# Designing a minibinder against a bacterial ASCH domain

The binder covers a surface where the target's strands, loops and helices meet, with aromatic side chains at one end and polar and charged ones along the rest. The target is an ASCH domain-containing protein from the bacterial candidate phyla.

Target sequence: MKTIYFTVGEPYKSLILQGKKTVEGRLCKGKFSELQVGDFLQFQDTGECLEIIALTHYPSFKAMLENEGLKHTLPGITEIDHGREVYYQFYTPEEEKTFGVLAISIRLKTT

Starting 84-residue binder: SRLRRAYRRFEAAFEELEAEIERSGGRLDRELVRRYVVAYLAADDALSARLGEPSLAPSLVDFDDPEEIRAGHRRFRRAVLAQL

Co-folded model of the target and the binder:
Amino acid sequence: MKTIYFTVGEPYKSLILQGKKTVEGRLCKGKFSELQVGDFLQFQDTGECLEIIALTHYPSFKAMLENEGLKHTLPGITEIDHGREVYYQFYTPEEEKTFGVLAISIRLKTT
Amino acid sequence: SRLRRAYRRFEAAFEELEAEIERSGGRLDRELVRRYVVAYLAADDALSARLGEPSLAPSLVDFDDPEEIRAGHRRFRRAVLAQL
């Protein structure tokens, strides 16, 4: 069991802390490729800790959004194509194909 | 502007972090990384407000890896400068 530091920009950090965003999407790359259910993610700026309760691999962000649902991944976005464009602001289709997508199901650590 | 002020702090925090990485032979000072992350998130919030779109830029950077910090910095700087 390990804790991995990460960052999330607004509004998605606040949505995670409110329990509205329950799935975090990342390329299956670097430290994210080593995650296991029961590991923790911790916000590097403010320190809140999230329990990983499921890990699901997808070939693309589109597949992740369709199967996990926009309300769990990107609350406030109502179109799959718009959700894809959010991720493509920073990832390329080539990176997506190379690494694949990891859907990280999370809940705020109870204390 | 809010974006321009946030951008200046973002660049200043990066310069301080980069100087320490070079001085230390590749080590990441924990407090300088934290300051950089705070500045990065503030600039990202300002950029997102300017564009009217959510951003995931800070989420894409592995702040435990100096090379990913540098690459992420160049990408985000480019995005910000396009809006200034």
């Amino acid at each position: 069991m390990k804790t991995i530091y990460f960052t999330v920009g607004e509004p998605y950090k606040s949505l995670i802390l409110q329990g509205k965003k329950t799935v975090e999407g990342r390329l299956c790359k670097g430290k994210f490729s080593e995650l296991q259910v029961g590991d923790f993610l911790q916000f590097q700026d403010t320190g809140e800790c999230l329990e990983i309760i499921a890990l699901t691999h997808y070939p693309s962000f589109k597949a992740m959004l369709e199967n996990e649902g926009l309300k769990h991944t990107l609350p406030g976005i109502t179109e799959i194509d718009h959700g894809r464009e959010v991720y493509y602001q920073f990832y390329t289709p080539e990176e997506e194909k190379t690494f694949g997508v990891l859907a990280i199901s999370i809940r705020l650590k109870t204390t | 502007s809010r974006l321009r002020r946030a951008y200046r702090r973002f660049e200043a925090a990066f310069e301080e972090l980069e100087a320490e990485i070079e001085r230390s032979g590749g080590r990441l000072d924990r407090e300088l990384v934290r300051r950089y992350v705070v500045a990065y998130l503030a600039a990202d919030d300002a950029l997102s407000a300017r564009l009217g779109e959510p951003s995931l830029a800070p989420s894409l950077v592995d702040f435990d890896d100096p090379e990913e910090i540098r690459a992420g910095h160049r990408r985000f700087r480019r995005a910000v400068l396009a809006q200034l």

The binder meets this surface with its second helix, the long loop after it and a little of its third helix. All structures and binding effects here come from computation, not experiment. Each candidate is compared with the parent, the best design so far, and mutations always refer to the binder.

## 1. S59Y/D62M

In the binder's loop, Ser59 hydrogen-bonds to target Thr7 and Arg26, while Asp62 forms a salt bridge with target Lys31. The predicted effect is negative, and no reliable binding pose emerges. Tyrosine may crowd the site and methionine cannot pair with lysine's charge, so either could be responsible.

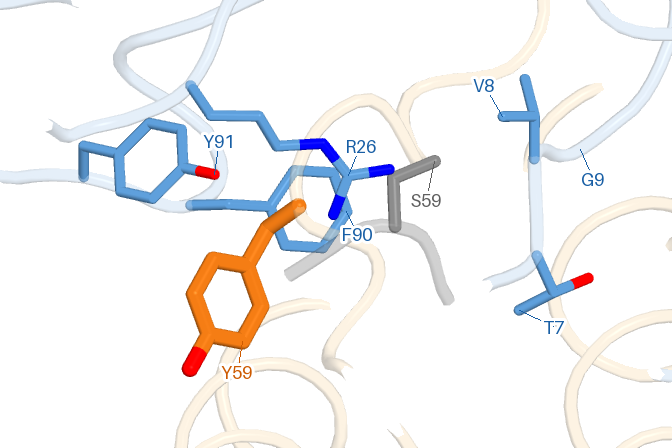
S59Y near target Thr7, Arg26 and Phe90, with the old side chain gray, the new one orange and target residues blue. Here and below, any dashes link polar atoms that lie close in one sampled model; the text goes by what most predictions agree on, which may be fewer bonds.

## 2. D45E/P54E

The binder's Asp45, in helix 2, only grazes target Glu10, and loop residue Pro54 rests against target Pro11 and Tyr12. This candidate scores below the parent, with its placement uncertain. Trading a compact, nonpolar ring for another acid near Glu10 may be the cost.

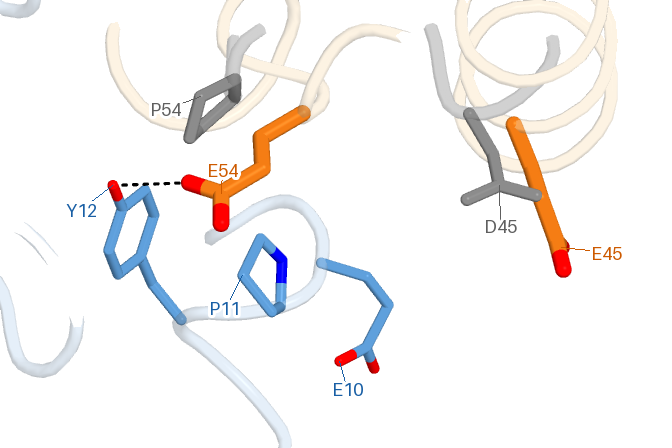
P54E and D45E beside target Glu10, Pro11 and Tyr12.

## 3. L41I/F63W

Leu41 in helix 2 leans on target Asp45, and loop residue Phe63 on target Thr7. The modelled interaction gets weaker, leaving no dependable pose. Both replacements remain hydrophobic, so shape is a plausible problem: isoleucine branches closer to the backbone, and tryptophan needs more room.

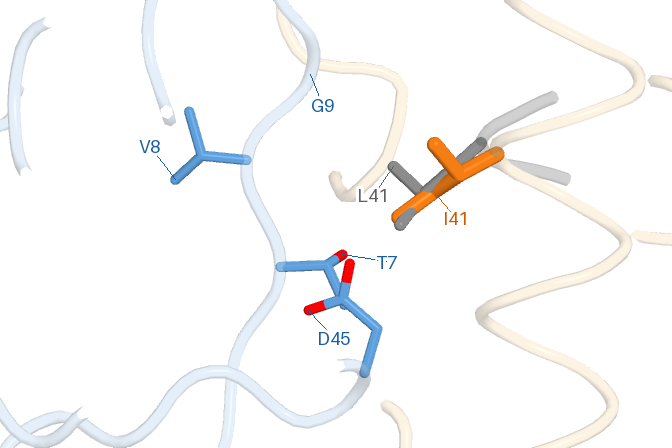
L41I near target Thr7, Val8, Gly9 and Asp45.

## 4. L56F/D62Q

Loop residue Leu56 nestles among target Tyr12, Val86, Tyr87 and Phe90, while Asp62 pairs with target Lys31. Changing both is predicted to be harmful, and the binder cannot be placed with confidence. Glutamine gives up the charge, and phenylalanine may fit poorly among the target's rings.

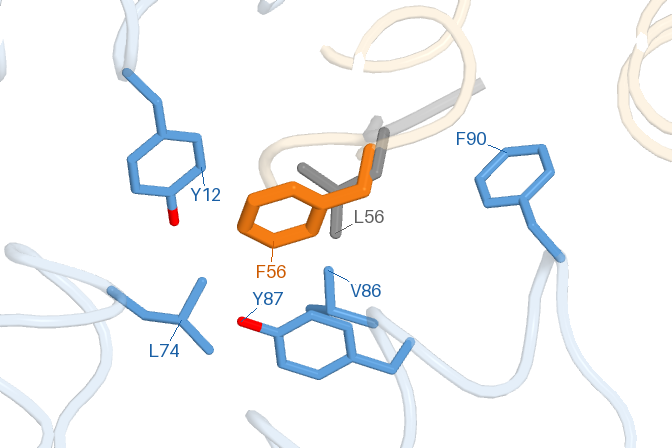
L56F among target Tyr12, Val86, Tyr87 and Phe90.

## 5. R30M/L41Q

Both sites are in helix 2, where Arg30 brushes target Tyr5 and Leu41 contacts target Asp45. The result is expected to be a weaker binder and has no convincing pose. Losing leucine's nonpolar packing could matter, as could losing arginine's hydrogen-bond donors.

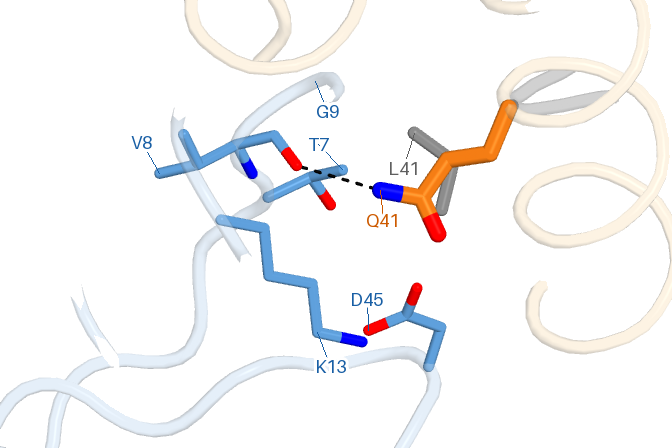
L41Q near target Thr7, Gly9, Lys13 and Asp45.

## 6. L56Q

Here Leu56 changes alone, within its patch of target Tyr12, Val86, Tyr87 and Phe90. The mutation is predicted to be harmless, scoring about level with the parent, which stays. Gln56 loses the packing but hydrogen-bonds to target Gln89, so a polar contact apparently compensates.

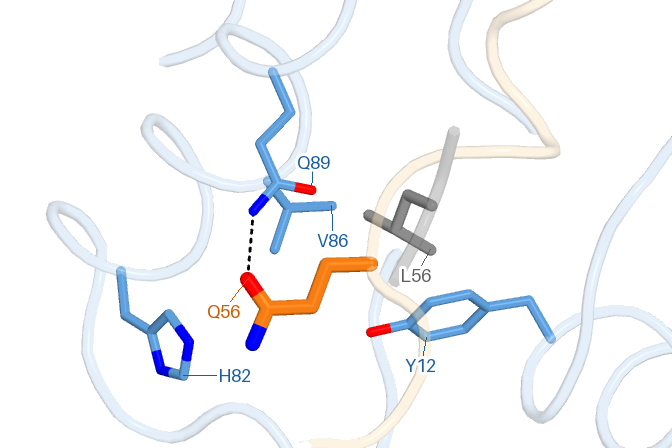
L56Q near target Tyr12, Val86 and Gln89, with the old binder laid onto the new pose.

## 7. D64E

Asp64, in the loop, also forms a salt bridge with target Lys31. Lengthening it leaves the modelled interaction essentially unchanged, and the parent is kept. Glu64 only skims target Tyr5 and Lys31, which suggests that this bridge is dispensable while Asp62 remains.

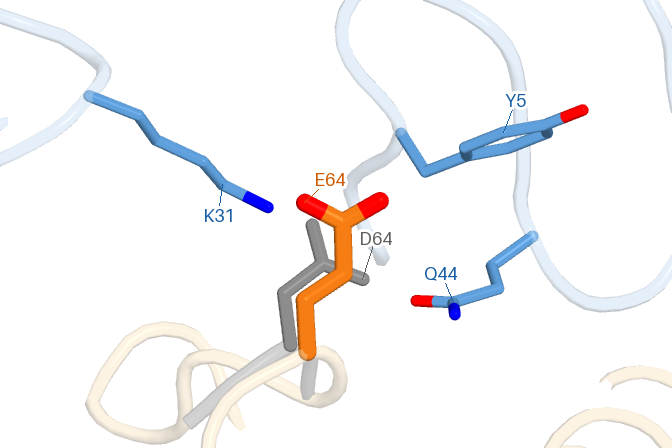
D64E beside target Tyr5, Lys31 and Gln44.

## 8. L60G

Loop residue Leu60 lies against target Phe90 and Tyr91. With glycine here the predicted effect is positive, and this candidate becomes the parent. Gly60 makes only glancing contact with those rings, while binder Arg30 gains a hydrogen bond to target Tyr5. Less bulk and a more flexible backbone may let the binder settle more comfortably.

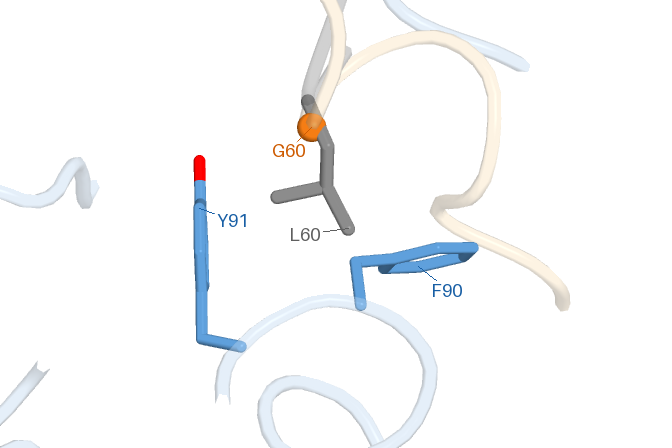
L60G next to target Phe90 and Tyr91.

## 9. A57F/S59D

Ala57 in the loop touches target Phe90. Nearby, Ser59 now hydrogen-bonds to target Thr7, Arg26 and Tyr91. The pair scores above the parent, and both mutations are carried forward.

Phe57 has no consistent target contact. Asp59 sits against target Val8 and Phe90, hydrogen-bonds to the backbone of Gly9 and keeps its own backbone bond to Arg26. Binder Leu56 exchanges target Val86 and Tyr87 for Gly9, and binder Val37 leaves target Thr7. A short acid suits a backbone NH near an arginine, making Asp59 the likelier contributor, though it is not tested alone.

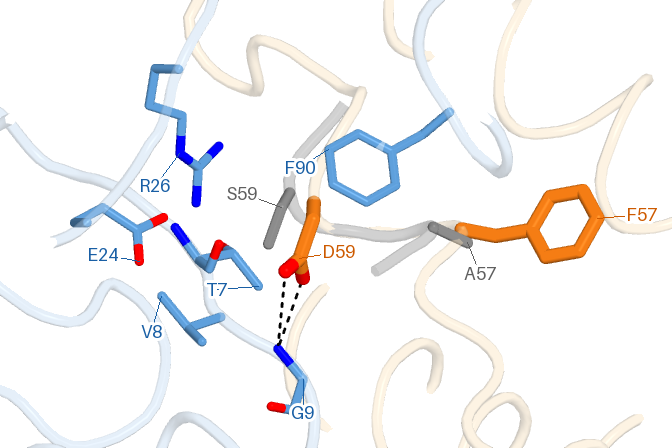
S59D and A57F with target Thr7, Val8, Gly9, Arg26 and Phe90.

## 10. D44E

The binder's Asp44, in helix 2, makes no lasting contact with the target. Even so, the modelled interaction gets much weaker, and no trustworthy pose remains. The contacts do not explain this drop.

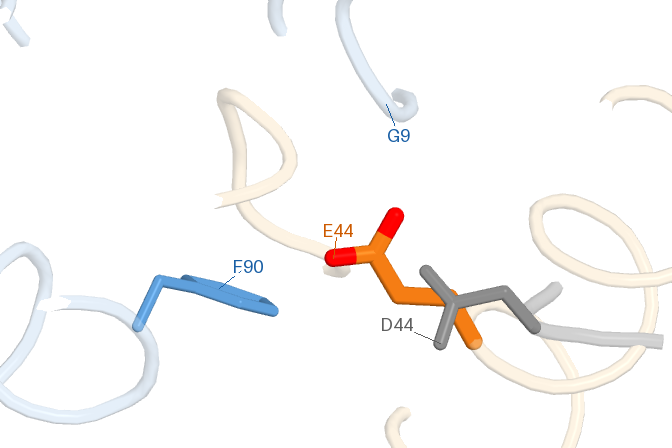
D44E with target Gly9 and Phe90.

## 11. V37A/S55V

Val37 in helix 2 presses on target Gln44 and Asp45, while loop residue Ser55 just reaches target Gln89. These mutations are predicted to be helpful, and both join the parent.

Ala37 keeps the Gln44 contact, Val55 lightly touches target Gln89 and Phe90, and the backbone of binder Pro58 gains a hydrogen bond to target Thr7. A smaller residue on the helix may ease the loop's approach, but the two effects cannot be separated.

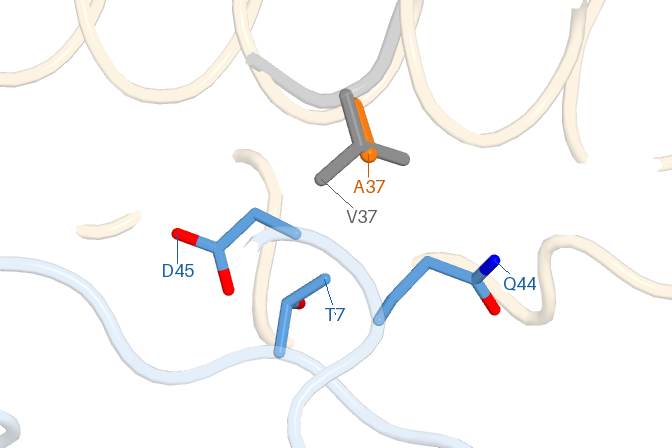
V37A facing target Thr7, Gln44 and Asp45.

## 12. R34H/D62H

Arg34 in helix 2 lies against target Asp45, and Asp62 bridges to target Lys31. The double histidine candidate scores far below the parent, without a reliable pose. Histidine is mostly neutral, so both sites probably lose a charge that complements the target.

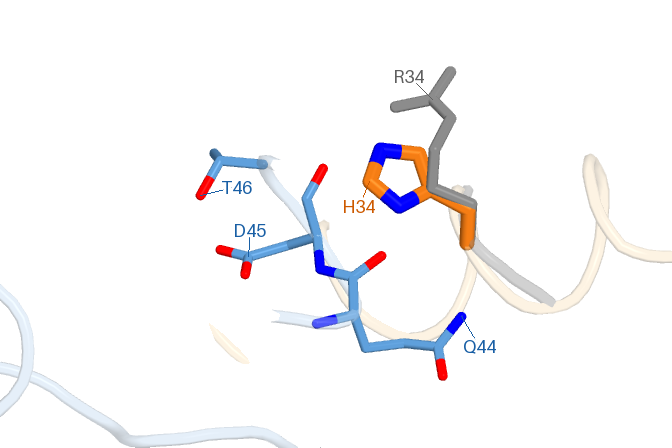
R34H near target Gln44, Asp45 and Thr46, with the variant laid onto the earlier design's pose.

## 13. L41H/L56W

Leu41 now contacts target Thr7 and Asp45, and Leu56 contacts target Gly9, Tyr12 and Phe90. The predicted effect is strongly negative, with the binding pose unresolved. Rigid rings may not fit where the leucines do. That would agree with candidates 3 to 5, although each of those also carries a second mutation.

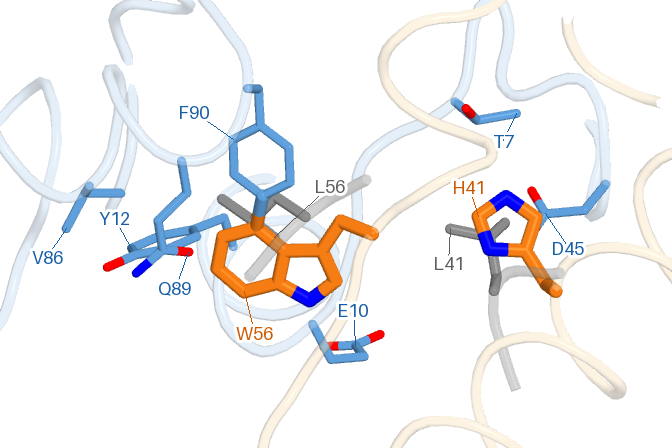
L56W and L41H with target Thr7, Tyr12, Asp45 and Phe90.

## 14. D44E/P58A

Binder Asp44 still has no regular partner, while Pro58 in the loop bonds to target Thr7 through its backbone. This candidate is expected to be a stronger binder and takes over as parent.

Glu44 stays clear of the target, and Ala58 preserves the Thr7 bond. Binder Ala37 picks up target Asp45, and binder Leu56 gains packing and a backbone hydrogen bond with target Gln89. Removing proline may relax the loop. However, D44E alone is predicted to be very harmful on an earlier parent, so its effect seems to depend on context, and P58A cannot simply take the credit.

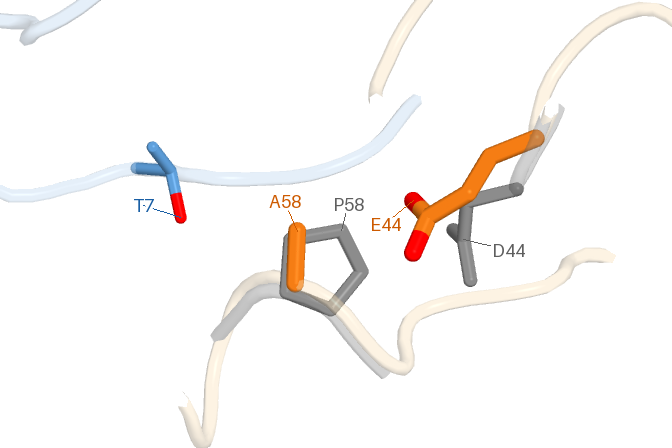
P58A and D44E with target Thr7.

## 15. D59R/D62V

Asp59 engages target Val8, Gly9, Arg26 and Phe90, and Asp62 holds target Lys31. Replacing both is predicted to be very harmful, and no credible pose survives. Arginine would bring positive charge toward Arg26 and valine cannot form the salt bridge, so the loop probably stops complementing this basic patch.

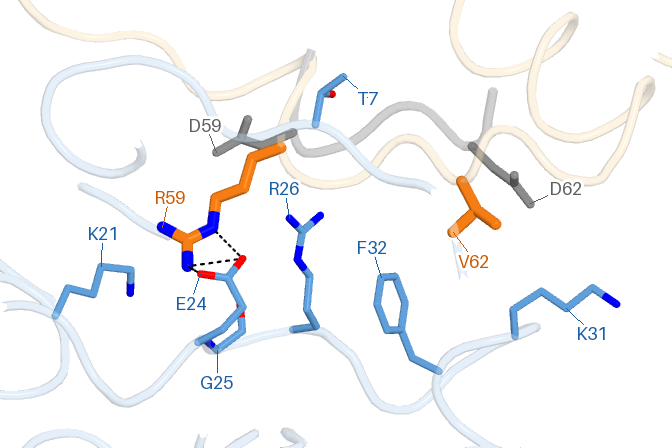
D59R and D62V with target Thr7, Glu24, Arg26 and Lys31.

## 16. D62Y

This mutation isolates Asp62, which packs and pairs with target Lys31. The modelled interaction gets far weaker. Tyr62 lies against target Lys31 and Phe32 but forms no salt bridge. Binder Asp64 also loses its bridge, and binder Leu56 no longer packs with target Gln89. Aromatic packing appears unable to replace the charge, consistent with the poor showing of every other candidate that removes Asp62.

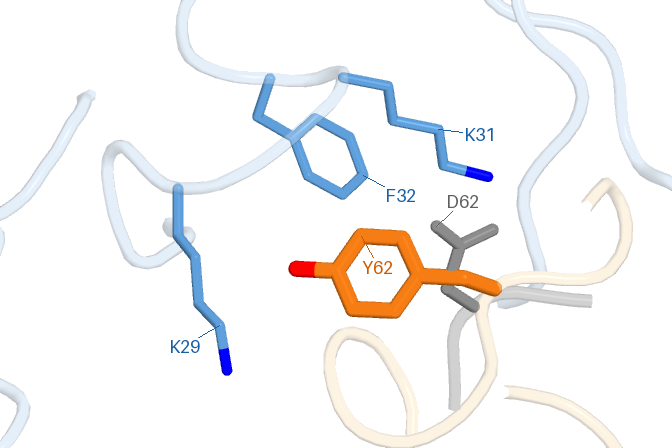
D62Y beside target Lys29, Lys31 and Phe32.

## What this target wants from a binder

The best design is candidate 14, carrying V37A/D44E/S55V/A57F/P58A/S59D/L60G. It scores far above the starting binder, and its interface is predicted with confidence.

Final sequence: SRLRRAYRRFEAAFEELEAEIERSGGRLDRELVRRYAVAYLAAEDALSARLGEPVLFADGVDFDDPEEIRAGHRRFRRAVLAQL

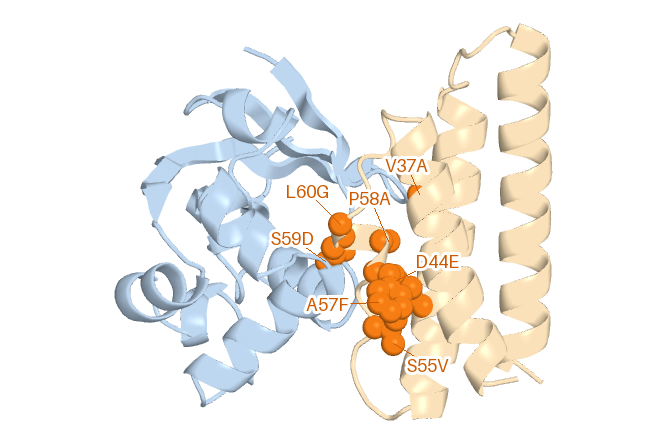
The whole final complex, with the target pale blue, the binder pale orange and side chains that differ from the start as orange spheres.

The binder's loop carries much of the interface. The predictions favor aspartate at 62 against target Lys31, and a short polar residue at 59, aspartate in the best design, beside target Gly9 and Arg26. The supporting acid at 64 can be aspartate or glutamate. Glycine is preferred to leucine at 60, and alanine at 58 retains the backbone bond to target Thr7. Leu56 covers target Tyr12, Gln89 and Phe90, though glutamine is tolerated there in the starting design. Binder Pro54 rests on target Pro11, and binder Phe63 on target Thr7 and Gln44.

Along helix 2, the favored design places Arg30 against target Tyr5, and Arg34, a small Ala37 and a nonpolar Leu41 around target Asp45.

Above all, the predictions argue against removing the negative charge at 62. With less certainty, because the evidence comes from paired mutations, they also disfavor aromatic rings at 56, tyrosine or arginine at 59, and replacing Leu41.